Mutating a minibinder against a Salmonella phage tail collar protein

The target was a phage tail collar domain-containing protein from Salmonella enterica.

Target sequence: MDSYPVGSPIPWPSTTPPPGYFLMAGQSFPCGPYPQLAHVYPGCVLPDLRGVFIRGLDNGRGLDPGRGILSYQEDQSNMTPSAGGGLHGHHHGMTYYYPGGQEARPKNVAFNYIVKAG

Starting binder sequence: SILKRIIKRFYKRIKELRKIAKKHPDKEIRENVLKDLDIIEQMIKEGQVDPKNIKEALDALEKILQ

Every structure and binding outcome here came from computation, not from measurement.

In the first round, introducing Ile39Lys and Ile64Leu into the starting binder weakened predicted binding. Ile39, in the binder's second helix, had rested against the target's Ser28, Phe29 and Pro30, while Ile64, in the third helix, had touched target Gly32. The variant could not be placed reliably on the target. A charged lysine plausibly suited that largely nonpolar patch poorly, but the two mutations could not be judged separately.

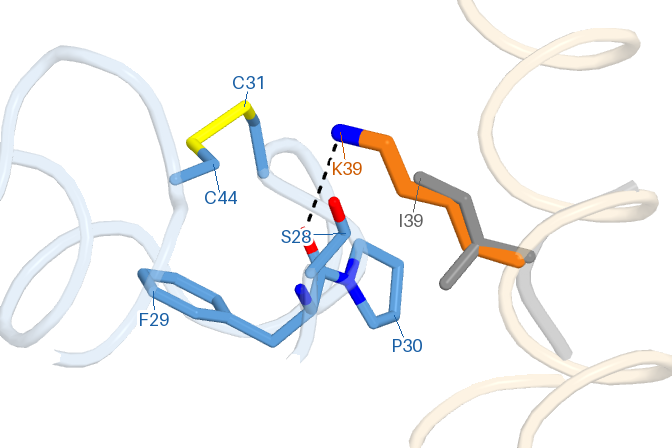
Ile39Lys near target Ser28, Phe29 and Pro30, with the old side chain gray, the new one orange and target residues blue. Here and below, any dashes link polar atoms that lie close in one sampled model; the text goes by what most predictions agree on, which may be fewer bonds.

The Asp50Leu variant probably bound about as strongly as the starting design. Asp50, in a binder loop, had only grazed target Pro19, whereas leucine settled against it. The added nonpolar contact brought no evident benefit, and the mutation was not kept.

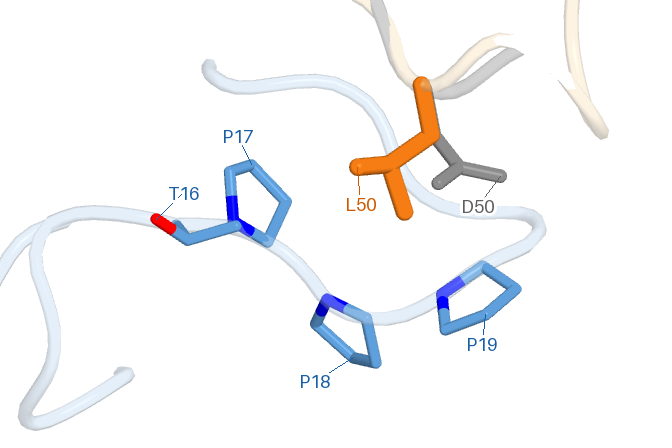
Asp50Leu near target Pro18 and Pro19.

With Ile64Val alone, there was reason to expect neither stronger nor weaker binding. The shorter valine lost steady contact with target Gly32, while binder Asn53 came to lie against target Gly20. The contact at position 64 appeared dispensable, and the starting design remained in place.

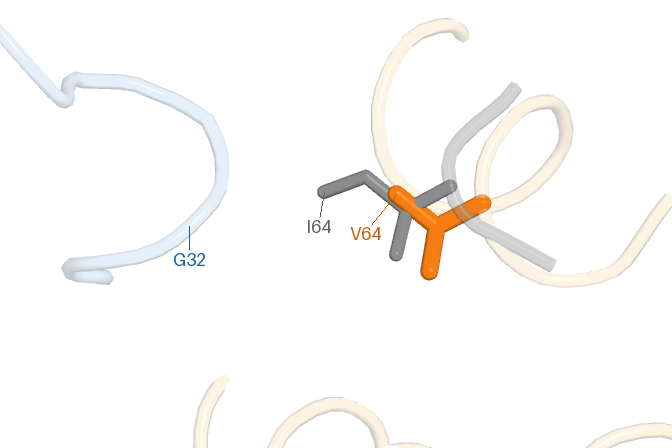
Ile64Val near target Gly32.

For Asp36Tyr together with Ile64Val, the computed verdict was much weaker binding. Asp36, in the binder's second helix, had lain against target Pro30 and Pro33 and hydrogen-bonded to the backbone of Cys31 and Gly32. The variant had no dependable binding position. Since Ile64Val alone had been tolerated, suspicion fell on the bulky tyrosine, which could hardly reproduce a small carboxylate's hydrogen bonds.

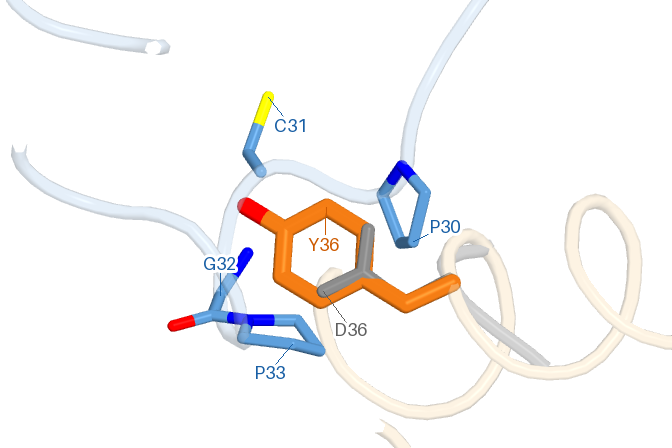
Asp36Tyr, overlaid on the earlier design's pose, near target Pro30, Cys31, Gly32 and Pro33.

With Ala57Met, predicted affinity improved over the starting design. Ala57, in the binder's third helix, had touched target Pro33 and Tyr34. Methionine kept those contacts and reached Phe22 as well, while binder Met43 gained contact with target Phe29. The long, flexible, nonpolar side chain seemed to fill space among the target's rings that alanine had left empty. This variant became the best design so far.

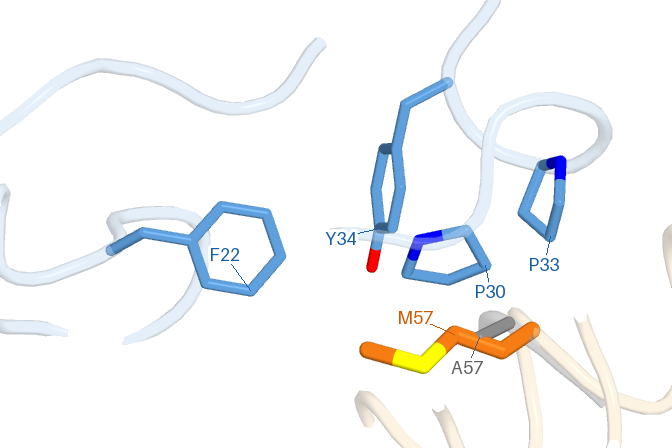
Ala57Met near target Phe22, Pro30, Pro33 and Tyr34.

Modeling suggested that, upon Asn53Phe and Met57Gln, the binder lost much of its affinity. Asn53, in the third helix, had been only brushing target Pro19, Gly20 and Tyr34, while Met57 had nestled against Phe22, Pro33 and Tyr34. No convincing complex emerged. Either a large ring at 53 or a polar amide at 57 could have been responsible, and both were discarded.

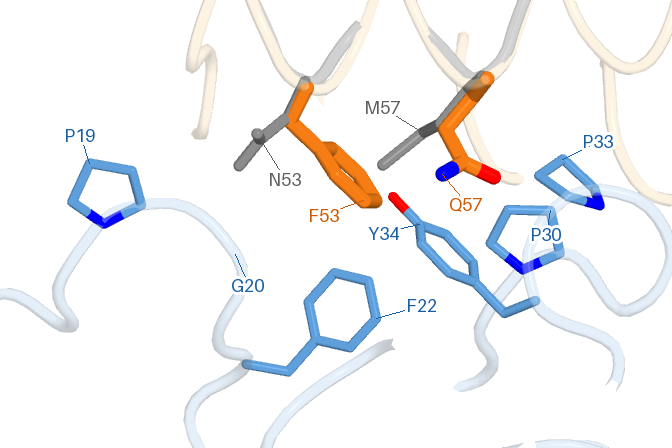
Asn53Phe and Met57Gln, overlaid on the earlier pose, near target Pro19, Gly20, Phe22 and Tyr34.

When Asp36Glu was introduced into the best design so far, predicted binding was greatly weakened, and the binder's placement became uncertain. Glutamate kept the negative charge and added only a methylene group. Charge alone was therefore insufficient: the hydrogen bonds to the backbone of target Cys31 and Gly32 probably depended on aspartate's exact reach.

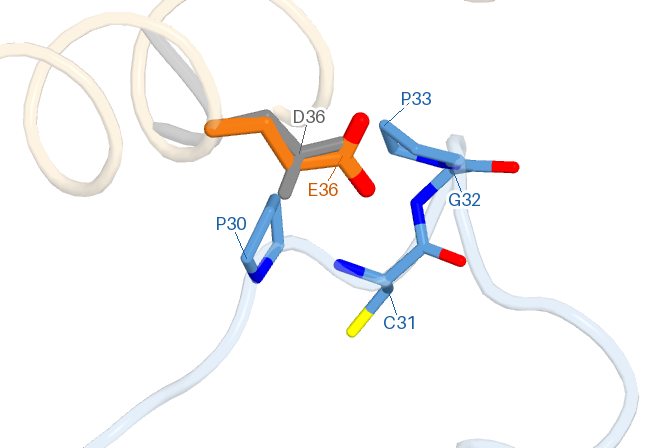
Asp36Glu, overlaid on the earlier pose, near target Cys31 and Gly32.

The variant with Met57Arg and Leu61Phe probably bound far less strongly. Met57 had sat among target Phe22, Pro33 and Tyr34, and Leu61, a helical turn away, had leaned on Pro33. The model found no trustworthy arrangement for the pair of proteins. Burying a charge or crowding the proline with a ring might each have done harm.

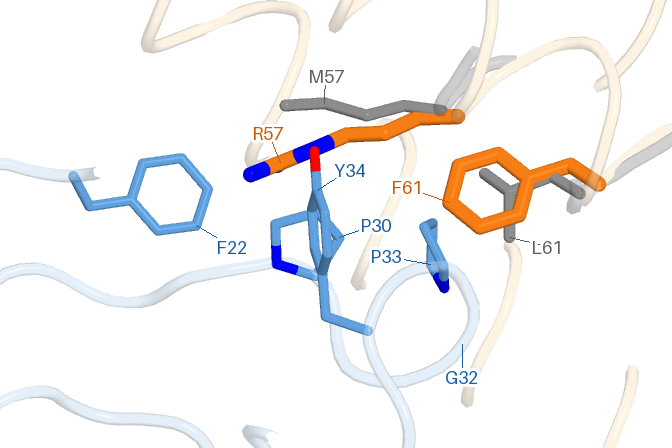
Met57Arg and Leu61Phe, overlaid on the earlier pose, near target Phe22, Pro33 and Tyr34.

With Asp36Leu, there was reason to expect much weaker binding, and again the binder could not be positioned with confidence. Leucine branches like aspartate and might have covered target Pro30, but its side chain cannot form hydrogen bonds. This supported the inference that the target backbone at Cys31 and Gly32 needed a polar partner.

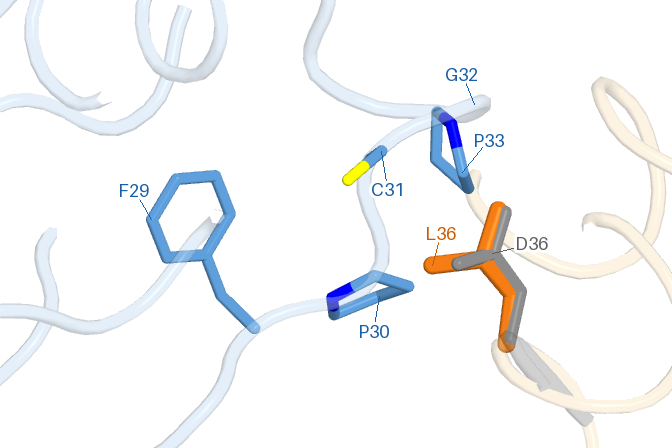
Asp36Leu, overlaid on the earlier pose, near target Pro30, Cys31 and Gly32.

For Asn53Asp with Leu61Ile, the computed call was improved binding. Where Asn53 had made only glancing contact, aspartate lay against target Pro19 and hydrogen-bonded to the backbone of Gly20, restoring a link seen in the starting design. Ile61 touched target Pro33 as leucine had. The visible change was at 53, although neither mutation was tested alone. Both joined Met57 in the new best design so far.

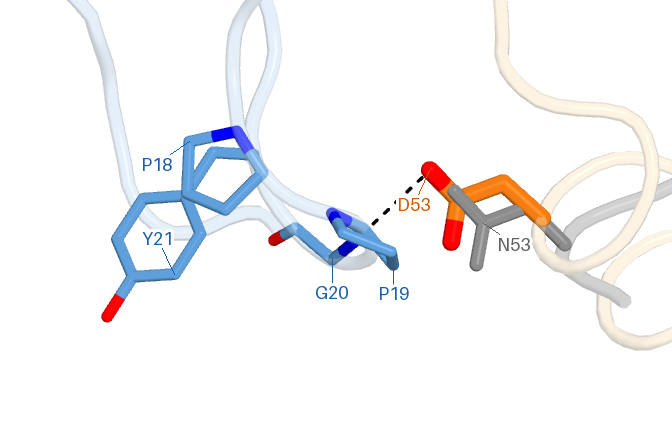
Asn53Asp near target Pro19, Gly20 and Tyr21.

With Asp36Ser and Asp53Glu, predicted affinity fell steeply, and no reliable complex was obtained. The binder's aspartates had been bonded to the target backbone, Asp36 at Cys31 and Gly32 and Asp53 at Gly20. Serine may have been too short and glutamate too long, but their individual effects remained unknown.

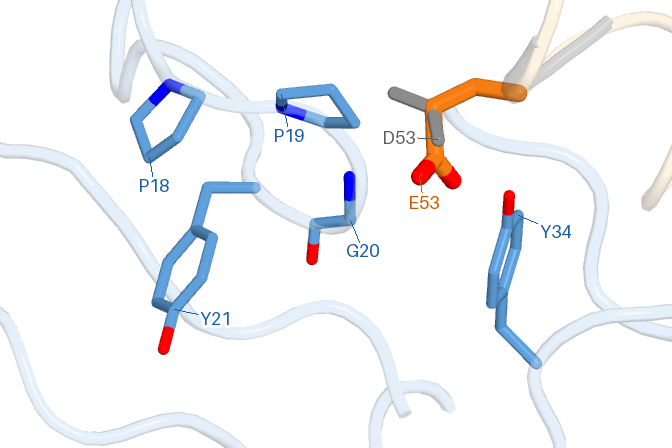
Asp53Glu, overlaid on the earlier pose, near target Pro19, Gly20 and Tyr34.

Modeling suggested that, upon Met57Gln alone, the binder lost a great deal of affinity. In the best design so far, Met57 touched target Phe22, Pro30, Pro33 and Tyr34. Glutamine retained Pro33 and Tyr34 and even hydrogen-bonded to the tyrosine, but let go of Phe22 and Pro30. Despite the similar length of the side chains, a new hydrogen bond apparently could not repay the lost nonpolar packing.

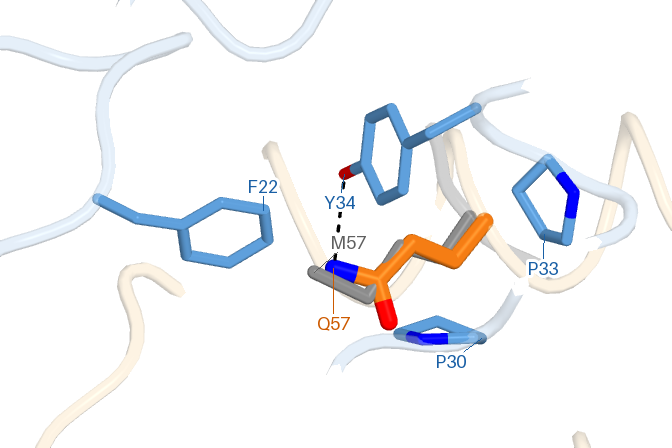
Met57Gln near target Phe22, Pro30, Pro33 and Tyr34.

When Lys52Thr was introduced, predicted binding was left essentially unchanged. Lys52, in the binder's third helix, had only skimmed target Pro19, and threonine made no lasting contact. The position seemed peripheral, and lysine was retained.

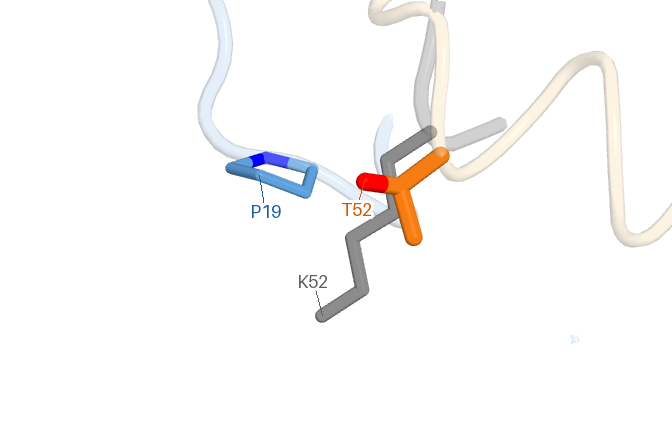
Lys52Thr near target Pro19.

The variant with Ile39Gln and Asp50Phe probably bound far less strongly. Gln39 still lay along target Ser28, Phe29 and Pro30 and added a hydrogen bond to the Ser28 backbone. Phe50 covered target Pro18 and Pro19, and binder Asp36 picked up Pro33. However, binder Met43 lost target Phe29, and Met57 lost Phe22. Those losses of aromatic contact may have outweighed the gains, though neither mutation could be singled out.

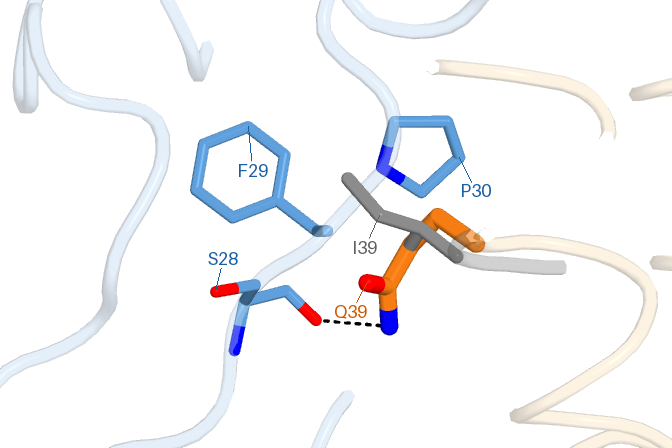
Ile39Gln near target Ser28, Phe29 and Pro30.

With Val49Leu and Asp53Asn, there was reason to expect weaker binding. Val49, in the binder's loop, had pressed against target Phe22, which the larger leucine hardly reached. Asn53 held neither Pro19 nor the Gly20 backbone, and Met57 slipped off target Pro30. The result was consistent with a preference for aspartate at 53, but the change at 49 could also have explained it.

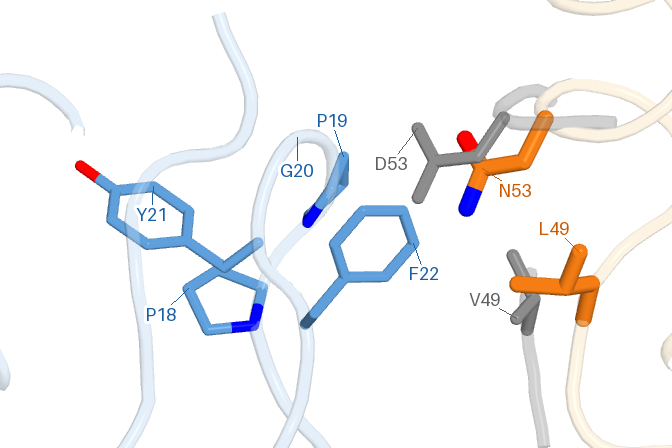
Val49Leu and Asp53Asn near target Pro19, Gly20 and Phe22.

For Ile39Gln with Ile64Val, the computed call was greatly weakened binding. Ile39 had covered target Ser28 through Pro30 and Ile64 had met Gly32, but the variant gave no credible bound structure. Because Ile64Val had been harmless in the starting design, the polar glutamine at 39 was the likelier cause.

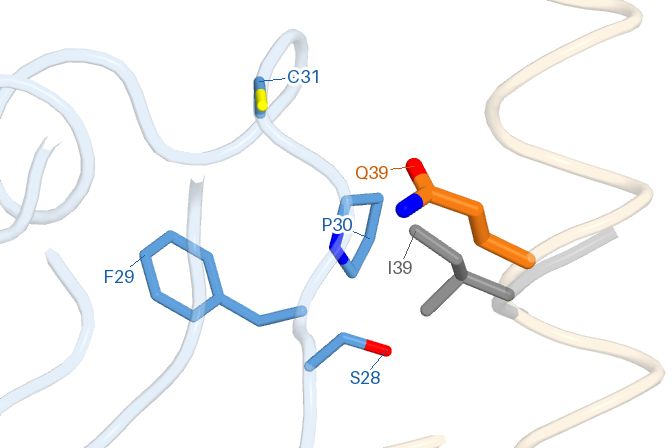
Ile39Gln, in the variant with Ile64Val, near target Ser28, Phe29, Pro30 and Cys31.

With Ile39Met, predicted affinity was diminished relative to the best design so far. Methionine touched the same target residues as isoleucine, Ser28, Phe29 and Pro30. Binder Asp36 gained target Pro33, while Met57 lost Pro30. These small shifts did not clearly explain the decline, but nonpolar character alone seemed insufficient, and isoleucine's compact, branched shape may have mattered.

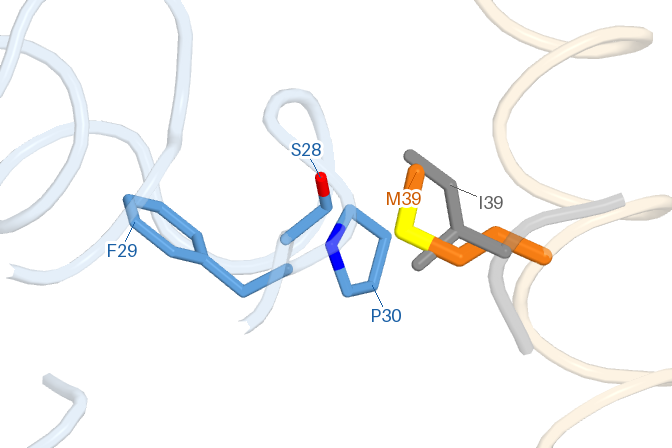
Ile39Met near target Ser28, Phe29 and Pro30.

The best design overall carried Asn53Asp, Ala57Met and Leu61Ile. It was predicted to bind far better than the starting design, with a confidently modeled interface.

Final binder sequence: SILKRIIKRFYKRIKELRKIAKKHPDKEIRENVLKDLDIIEQMIKEGQVDPKDIKEMLDAIEKILQ

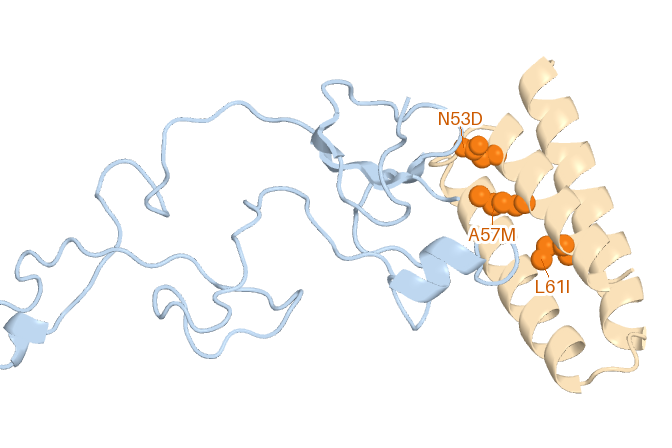
The final complex, with the target pale blue, the binder pale orange and the side chains that differ from the start as orange spheres.

For this target, the predictions favored nonpolar packing on its prolines and aromatic rings, together with short acidic side chains bonded to its loop backbone. Binder position 57 did best with methionine, spanning target Phe22, Pro30, Pro33 and Tyr34, and position 39 with isoleucine, against Ser28, Phe29 and Pro30. Binder Ile40, Met43, Val49, Ala60 and Ile61 completed the nonpolar surface, although their separate contributions were not tested. Aspartate was strongly favored at 36, facing the backbone of target Cys31 and Gly32, and more tentatively at 53, facing Gly20.

The predictions argued against replacing Asp36, even with glutamate, and against polar or charged side chains at 39 and 57, even where they formed new hydrogen bonds. Binder positions 50, 52 and 64 each tolerated a single substitution but gained nothing from it.